The target is the 3CxxC-type domain-containing protein from leotiomyceta, possibly one domain of it: MSPPKPKLHREPKSRTRPKSIPQDLDKSWSMYPALHDSVGRLLEEDDLSFTFFAIDEDEGSIKEYDTTIMGRFKCLNRACPSAGWTSKMIAITIRMYPEQQYNARVYHQRCKGCGSLSQPFPDDSYVQRIAYRLKKWSGVEMDQPSFTVRERERPHESTLCEGCKYGHCRLG
The starting binder is a nanobody (VHH) of 113 residues: QVQLVESGGGLVQPGRSLRLSCAASGYTRIIYLMAWYRQAPGKQRELVASILASGITYYADSVKGRFTISRDNGKNTVYLQMNSLKPEDTAVYYCNVRKSGYWGQGTQVTVSS

Structure prediction before any mutation:
């Protein structure tokens, strides 16, 4: 299930409008309901049961938290020769809703070669970071996360990150 | 086995207050989510308020500002302070632990002049 694109554009036939056509852009973020079973298994260790909330809306959430995960990208522009890249700094927003529901926006990044948006392929840090946050919000006593990022991280390219564009990138 | 006992219901006039409590027994661990639901005759059961062991709360729009949920983690007990009661609050109130988990028998709250 792909997340809905933000509907930020206006009807294209009105007024003296610039010829910007947001309809040609890739999505700015995705949700990964298929990863819920893995998140749920971690939550069961502490006798917690959450369900994935498939509706992508800000209204109605009780808590939200911006953090990062790791993963790979492939450039979706067929005209671009780029093979893709790995990122240790993929912005996400985790949201909790009433009745133990949650979801997470995983923000896309732009290819350095062509500027096209690419959807990430998250690694296991997605499952680990979401389960950690939900446990902490629930009141589980938590040790420091073992997925601390190592030194020598490349600087985050905030101009290529949709999370930074929407104010959800903690890295600036 | 887990047992839930609600108490504190009754008949009151509009504008008055009641305090409900629910004790959960038979658990050896802290209960992370505790909630109050209510069901009026002929209506579906609805979430009124919930509280996590962390202290994070949720309130239905119909009760915000009038009801306060709280808990005692050491006793696995949840409370609902209901102020400024209205006839629309008339229902059987149930406590619940875990979304799909256990329910008590409920306690009747009737708000009538």
């Amino acid at each position: 299930m792909s997340p809905p694109k933000p509907k930020l554009h206006r009807e294209p036939k009105s007024r003296t409008r610039p010829k910007s056509i947001p309809q040609d852009l890739d999505k700015s973020w995705s949700m990964y309901p298929a990863l819920h079973d893995s998140v749920g298994r971690l939550l069961e260790e502490d006798d917690l049961s959450f369900t994935f909330f498939a509706i992508d809306e800000d209204e109605g959430s009780i808590k939200e938290y911006d953090t990062t995960i790791m993963g790979r990208f492939k450039c979706l522009n067929r005209a671009c020769p780029s093979a893709g890249w790995t990122s240790k700094m993929i912005a996400i927003t985790i949201r909790m809703y009433p009745e133990q529901q949650y979801n997470a926006r995983v923000y896309h990044q732009r290819c350095k070669g062509c500027g096209s948006l690419s959807q990430p392929f998250p690694d296991d840090s997605y499952v680990q970071r979401i389960a950690y946050r939900l446990k902490k919000w629930s009141g589980v006593e938590m040790d420091q996360p073992s997925f601390t990022v190592r030194e020598r991280e490349r600087p985050h390219e905030s101009t290529l990150c949709e999370g930074c564009k929407y104010g959800h990138c903690r890295l600036g | 086995q887990v047992q839930l006992v609600e108490s504190g219901g009754g008949l009151v006039q509009p504008g008055r207050s009641l305090r409900l409590s629910c004790a959960a027994s038979g658990y050896t661990r802290i209960i992370y989510l505790m909630a109050w639901y209510r069901q009026a005759p002929g209506k579906q059961r609805e979430l009124v308020a919930s509280i996590l062991a962390s202290g994070i709360t949720y309130y239905a729009d119909s009760v915000k500002g009038r009801f306060t949920i709280s808990r005692d983690n050491g006793k696995n007990t949840v409370y609902l302070q209901m102020n400024s009661l209205k006839p629309e609050d008339t229902a059987v109130y149930y406590c619940n632990v875990r979304k799909s988990g256990y329910w008590g028998q409920g306690t009747q709250v009737t708000v009538s002049s």

Residues are numbered sequentially along each chain, so the nanobody numbers don't follow an antibody scheme. No structure or outcome here is measured: a structure prediction model builds each complex, and its score for the interface stands in for the effect on binding.

The site on the target mixes several surfaces. Asp46, Asp47 and Glu99 are acidic; Phe50, Ile62, Met96 and Pro98 are largely nonpolar; Gln100 and Ser138 are polar; and Lys136, Trp137, Gly139 and Val140 lie along the same face. In the starting model, the binder's CDR1 places Arg29 in a salt bridge with target Asp46, Tyr32 against Leu48, Ser138, Gly139 and Val140, and Leu33 against Gln100. CDR2 lays Leu52, Ala53, Ser54, Ile56 and Tyr58 across the strands and the Trp137–Ser138 stretch. In CDR3, Arg98 pairs with Asp47. Framework residues Tyr37 and Leu47 meet Glu99.

## Candidate 1: positions 32, 53 and 98

What happens when the binder takes Tyr32 to Gln, Ala53 to Tyr and Arg98 to Lys together? In the parent sequence, Tyr32 packs against target Leu48, Ser138, Gly139 and Val140, Ala53 shares a backbone-to-backbone hydrogen bond with Ser138, and Arg98 forms a salt bridge with Asp47.

Predicted affinity decreases sharply, and the parent sequence stays. The model no longer places the three new residues reliably. Gln lacks the aromatic ring of Tyr32, which may be part of the loss, but the three mutations are not separated.

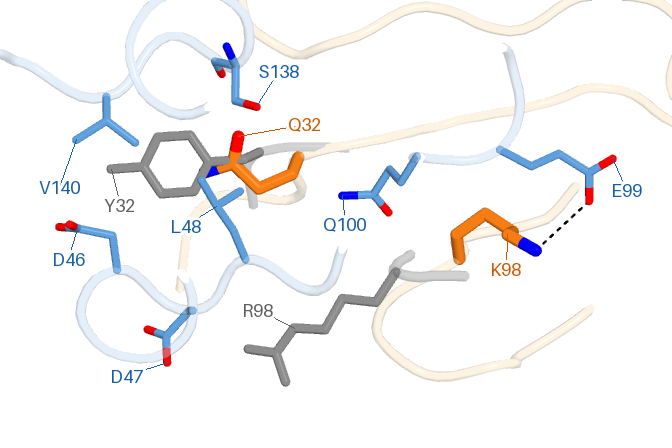
Tyr32 to Gln and Arg98 to Lys, old side chains in gray and new in orange, with target residues in blue, including Asp47, Leu48, Ser138 and Val140. Throughout, dashed lines are the polar contacts of just the one model drawn; the text follows the consensus of the predictions, so the two can differ.

## Candidate 2: position 58

Would an acidic residue serve at the end of CDR2? The mutation is Tyr58 to Asp, and the tyrosine packs on target Ile62 and Pro98.

With this change predicted affinity increases, so the Asp58 version becomes the parent sequence. Asp58 keeps to Pro98, and its side chain hydrogen bonds to the backbone of target Glu99. Nearby, binder Lys99 also reaches that backbone, while Tyr37 loses its hydrogen bond to Glu99. The new polar contacts may help, though Asp also brings a negative charge close to Glu99, so the contacts explain the gain only in part.

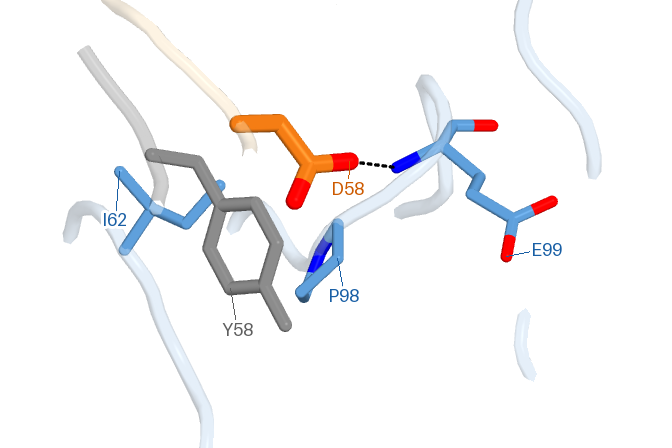
Tyr58 to Asp, shown with target Ile62, Pro98 and Glu99.

## Candidate 3: position 54

How much rests on one small side chain in CDR2? Here the mutation is Ser54 to Gly. The serine's side chain hydrogen bonds to the backbone of target Trp137, and its own backbone bonds to the backbone of Ser138.

The answer is a steep decrease in predicted affinity, and the parent sequence is kept. Glycine's position at the interface can't be trusted in this model. Having no side chain, it cannot replace the serine's bond to Trp137, which is the likeliest reason.

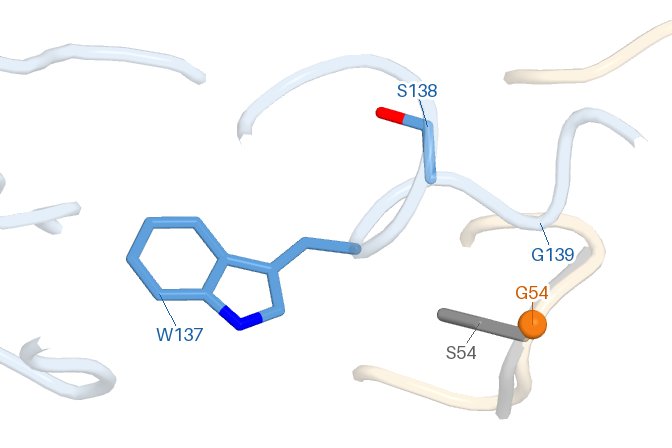
Ser54 to Gly, shown with target Trp137, Ser138 and Gly139.

## Candidate 4: positions 33 and 50

Can the area facing target Gln100 take larger side chains? Leu33 becomes Tyr and Ser50 becomes Asn. Leu33 packs on Gln100, and Ser50 only grazes it.

Predicted affinity is essentially unchanged, so the parent sequence stands. Tyr33 still packs on Gln100, and Asn50 has slight contact with Glu99 and Gln100. Arg29 regains its salt bridge with target Asp46, yet no benefit shows. Since the contacts at both mutated positions hardly change, a flat result is plausible.

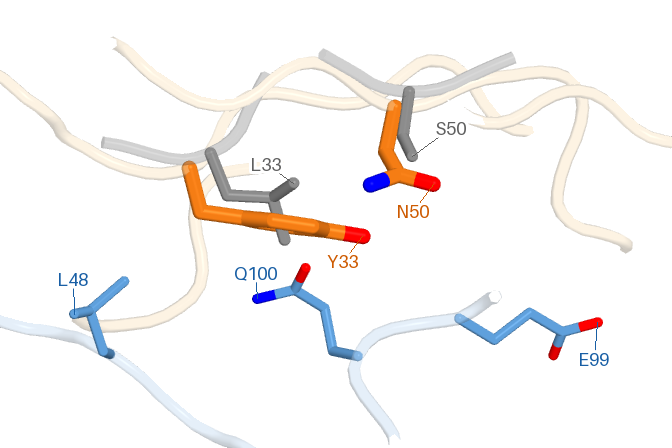
Leu33 to Tyr and Ser50 to Asn, shown with target Leu48, Glu99 and Gln100.

## Candidate 5: positions 52 and 98

What if CDR2 gains a large aromatic residue while CDR3 gives up a charge? The mutations are Leu52 to Trp and Arg98 to Asn. Leu52 packs on target Ser138, and Arg98 both packs on Asp47 and forms a salt bridge with it.

Predicted affinity increases, and both mutations are carried forward. Trp52 now spreads over Phe50, Met96, Gln100 and Ser138, whereas Asn98 makes only slight contact with Gln100. Some backbone bonds from Ala53 and Ser54 to Ser138 drop out. The broader aromatic surface of Trp probably outweighs these losses, but the pair is tested only together.

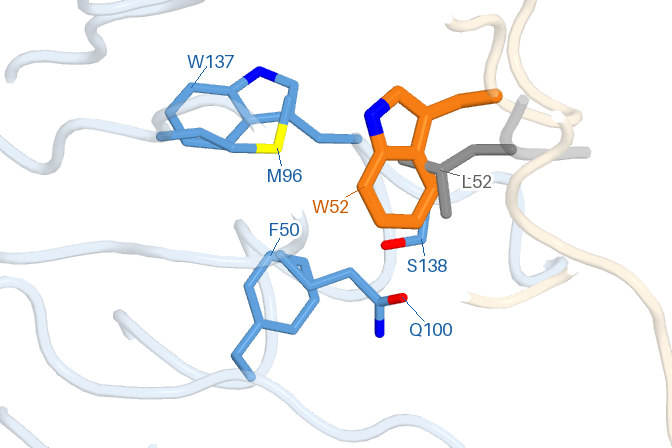
Leu52 to Trp, shown with target Phe50, Met96, Gln100, Trp137 and Ser138.

## Candidate 6: position 99

Is Lys99 in CDR3 replaceable by proline? The mutation is Lys99 to Pro, made alone. The lysine packs on target Glu99, and its backbone hydrogen bonds to target Gln100.

Predicted affinity decreases plainly, if less than in the sharpest falls, and the parent sequence remains. Pro99 has only slight contact with Asp47. Asn98 gains a hydrogen bond to Gln100, but Tyr32 loses its packing on Ser138 and its bond to the backbone of Asp46. That weaker hold by Tyr32 may account for some of the cost.

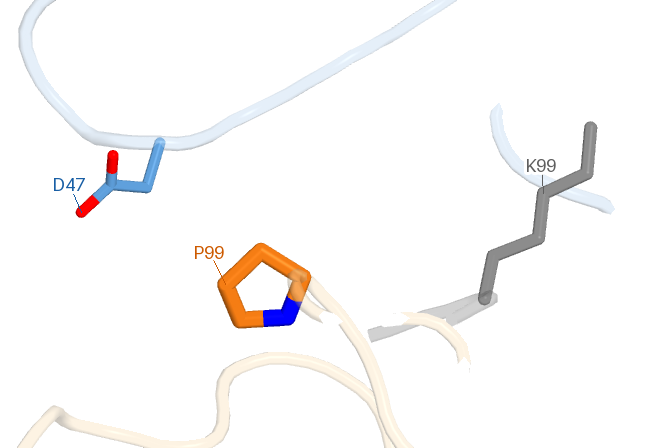
Lys99 to Pro, the old binder laid onto the new pose, shown with target Asp47.

## Candidate 7: positions 30, 99 and 100

Does the same proline behave differently in new company? Lys99 to Pro returns, joined by Ile30 to Thr and Ser100 to Pro. Lys99 has the contacts just described; Ile30 and Ser100 have no steady contact with the target.

This time predicted affinity increases, and all three mutations enter the parent sequence. Pro99 packs on Asp47, and Asn98 both packs on and hydrogen bonds to Gln100. Tyr32 again loses its bond to Asp46 but keeps its packing on Ser138. Thr30 and Pro100 still touch nothing steadily, so the contacts don't show how they help, or which of them matters.

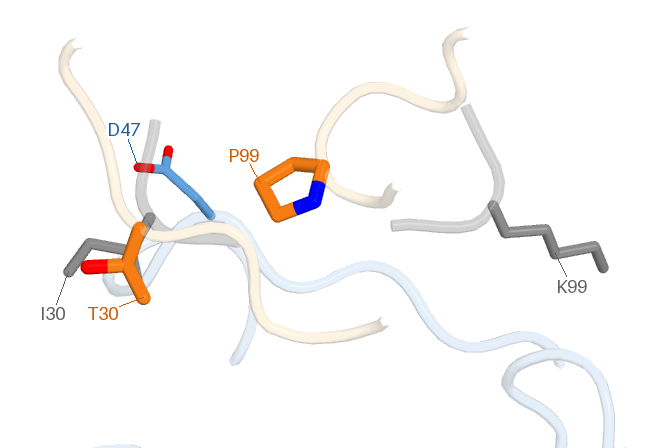
Lys99 to Pro and Ile30 to Thr, the old binder laid onto the new pose, shown with target Asp47.

## Candidate 8: positions 29 and 30

Will one basic residue do the work of another in CDR1? Arg29 becomes Lys and Thr30 becomes Pro. Arg29 now forms its salt bridge with target Asp47, and Thr30 has no steady contact.

There is no real shift in predicted affinity, and the parent sequence is retained. Lys29 keeps the salt bridge and also packs on Asp47, while Pro30 remains clear of the target. The preserved positive charge fits the level result.

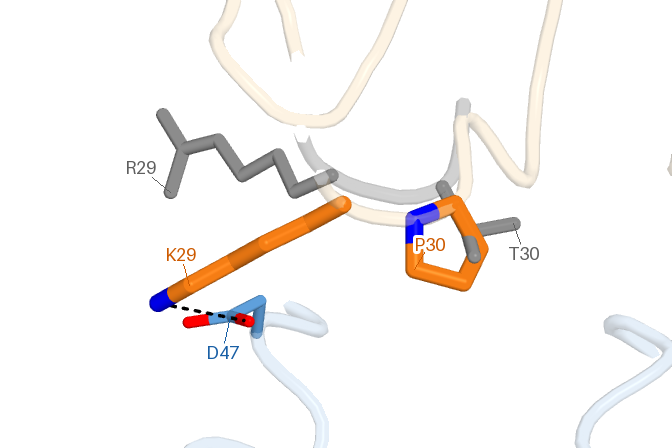
Arg29 to Lys and Thr30 to Pro, shown with target Asp47.

## Candidate 9: positions 32, 52 and 54

Can the CDR1 and CDR2 contacts be rebuilt with different side chains? The mutations are Tyr32 to Leu, Trp52 to Asn and Ser54 to Thr. Tyr32 packs on target Leu48, Ser138, Gly139 and Val140; Trp52 covers Phe50, Met96, Gln100 and Ser138; Ser54 bonds to the backbone of Trp137.

A sharp decrease in predicted affinity follows, leaving the parent sequence in place. None of the three replacements is placed dependably. Two aromatic side chains disappear at once, a likely contributor, but no single mutation can be blamed.

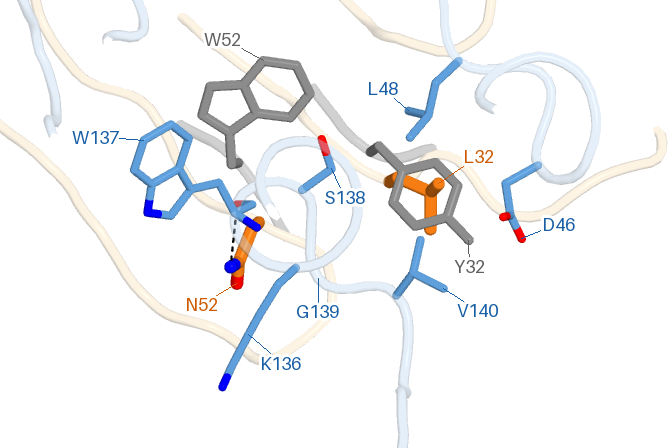
Trp52 to Asn and Tyr32 to Leu, shown with target residues including Leu48, Trp137, Ser138 and Val140.

## Candidate 10: position 29

Could a nonpolar side chain stand in for the arginine in CDR1? The only mutation is Arg29 to Ile, and Arg29 forms a salt bridge with target Asp47.

Predicted affinity decreases by a wide margin, so the parent sequence holds. The model gives no dependable placement for Ile29. An uncharged side chain cannot form a salt bridge with the acidic Asp47, which probably explains much of the fall.

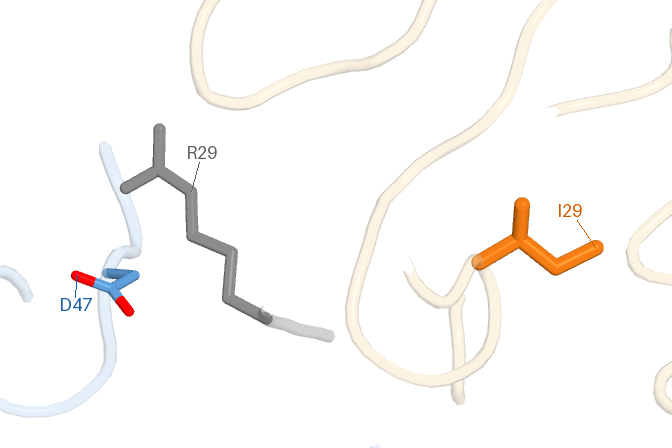
Arg29 to Ile, the variant laid onto the earlier design's pose, shown with target Asp47.

## Candidate 11: position 52

Is any aromatic residue enough in the middle of CDR2? Trp52 to Phe tests this alone. The tryptophan packs on target Phe50, Met96, Gln100 and Ser138.

Predicted affinity decreases strongly, and the parent sequence keeps its Trp52. Phe52 still meets Phe50, Met96 and Ser138 but no longer packs on Gln100. Its smaller ring probably covers less of the site, although the drop is larger than one lost contact would suggest.

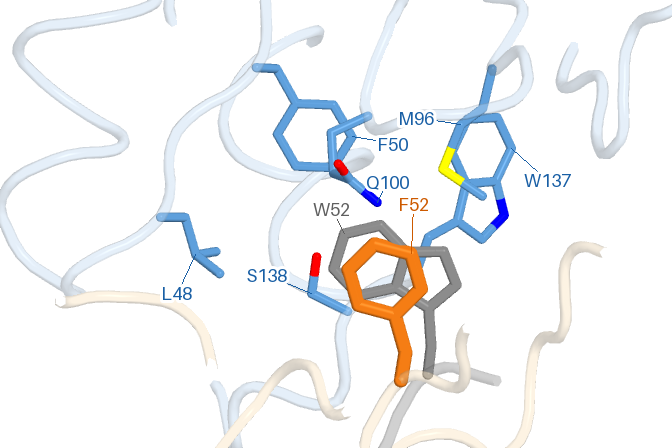
Trp52 to Phe, shown with target residues including Phe50, Met96, Gln100 and Ser138.

## Candidate 12: positions 32, 56 and 98

How do three changes spread over all three CDRs fare? They are Tyr32 to Asn, Ile56 to Met and Asn98 to Asp. Tyr32 has its usual packing, Ile56 packs on target Lys63, Met96 and Trp137, and Asn98 packs on and hydrogen bonds to Gln100.

Again predicted affinity decreases sharply, and the parent sequence is unchanged. The new side chains have no reliable position. The loss of Tyr32's aromatic ring may contribute, but the shares of the other two mutations are unknown.

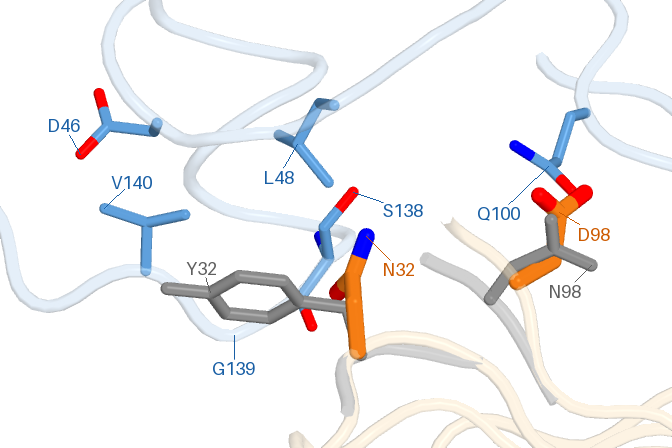
Tyr32 to Asn and Asn98 to Asp, the variant laid onto the earlier design's pose, shown with target residues including Leu48, Gln100, Ser138 and Val140.

## Candidate 13: positions 33 and 58

What do two aromatic residues do at the edges of the site? Leu33 becomes Trp, and Asp58 goes back to the Tyr of the starting binder. Leu33 packs on target Gln100, and Asp58 on Ile62 and Pro98.

Predicted affinity increases, and this version becomes the parent sequence. Both new residues meet the same target residues as before. Leu47 now packs on Glu99, and Ser54 regains its backbone-to-backbone bond with Ser138. Larger aromatic surfaces may fill these contacts better, but the two mutations are not tested apart.

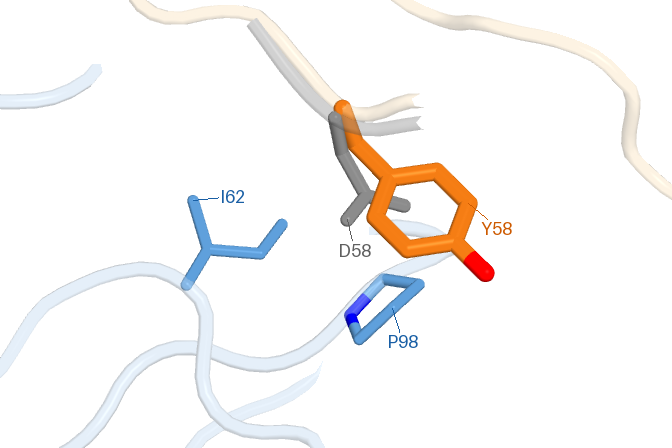
Asp58 to Tyr, shown with target Ile62 and Pro98.

## Candidate 14: position 57

Does charge matter at a residue on the rim? The mutation is Thr57 to Asp, and the threonine has only slight contact with target Ile62.

Predicted affinity holds steady, and the parent sequence stays as it is. Asp57 touches Ile62 just as lightly. With so little contact either way, the side chain probably has little influence here.

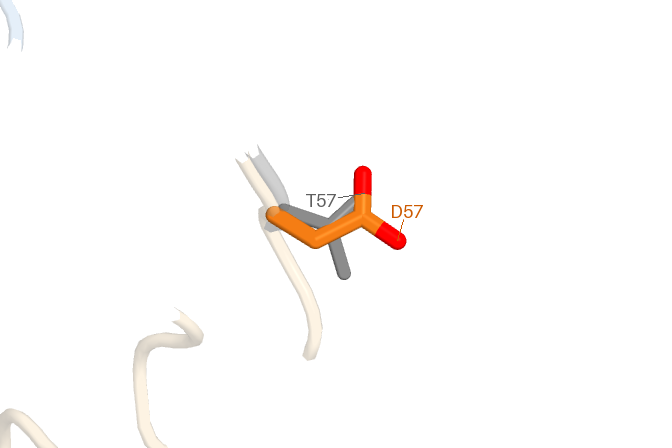
Thr57 to Asp, with no target residue close enough to be drawn.

## Candidate 15: positions 32 and 56

Can CDR1 take an acidic residue while CDR2 takes a smaller one? The mutations are Tyr32 to Asp and Ile56 to Ala. Tyr32 packs on target Leu48, Ser138, Gly139 and Val140, and Ile56 on Lys63, Met96 and Trp137.

Predicted affinity decreases sharply, and the parent sequence is kept. Neither new residue is confidently placed. Both replacements are smaller, so lost packing is a reasonable suspicion, though the two effects can't be divided.

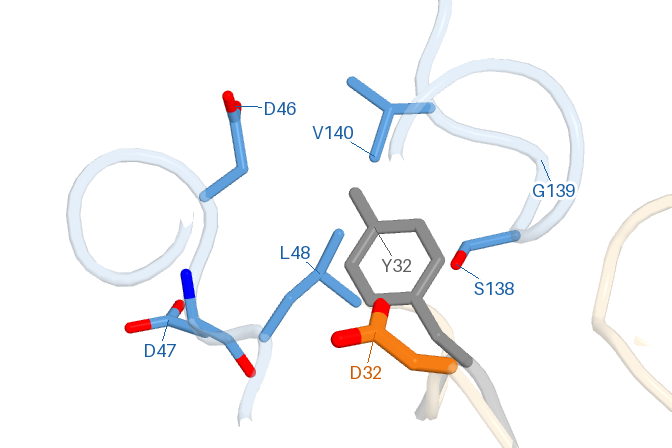
Tyr32 to Asp, the variant laid onto the earlier design's pose, shown with target residues including Asp46, Asp47, Leu48, Ser138 and Val140.

## The best design

The overall best is candidate 13, with predicted affinity far above that of the starting binder. It differs from the start by Ile30 to Thr, Leu33 to Trp, Leu52 to Trp, Arg98 to Asn, Lys99 to Pro and Ser100 to Pro; position 58 is Tyr once more. Its sequence is: QVQLVESGGGLVQPGRSLRLSCAASGYTRTIYWMAWYRQAPGKQRELVASIWASGITYYADSVKGRFTISRDNGKNTVYLQMNSLKPEDTAVYYCNVNPPGYWGQGTQVTVSS

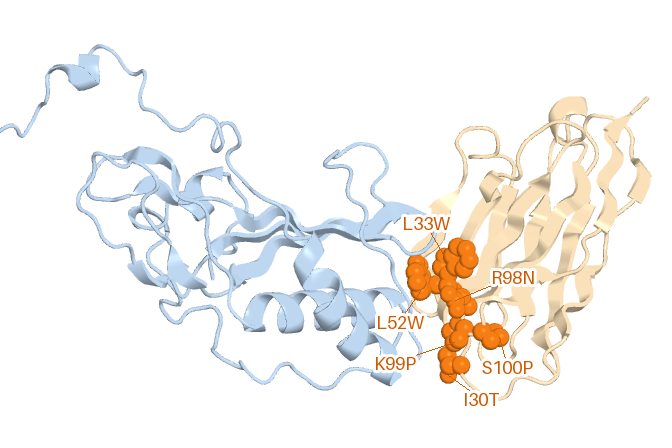
The whole final complex, target in pale blue and binder in pale orange, with the side chains that differ from the start as orange spheres.

## What this target wants from a binder

The predictions favor a broad aromatic residue at position 52, set over target Phe50, Met96, Gln100 and Ser138. Trp arrives there alongside another mutation, but Phe alone costs a great deal. Position 29 favors a positive charge facing the acidic Asp46 and Asp47: Lys, tested with a neighboring change, holds level, while Ile alone does badly. Position 54 favors serine, whose side chain bonds to the backbone of Trp137; Gly alone is costly, and Thr fails only in a group.

Tyr32 is best left alone. Gln, Leu, Asn and Asp all accompany sharp losses, though always with other mutations. The same caution covers Ile56, where Met and Ala appear only in failing combinations.

Other positions depend on context. Position 33 accepts Tyr without gain, and Trp belongs to a successful pair. Position 58 accepts Asp or Tyr in different backgrounds. In CDR3, Asn98 fits a parent sequence that has Trp52, and Pro99 is favored with Thr30 and Pro100 but not alone. Position 57 appears to matter little.

Overall, the predictions favor keeping the basic contact, the Ser54 bond and the central aromatic packing, and they warn against trimming those side chains or removing the charge at position 29.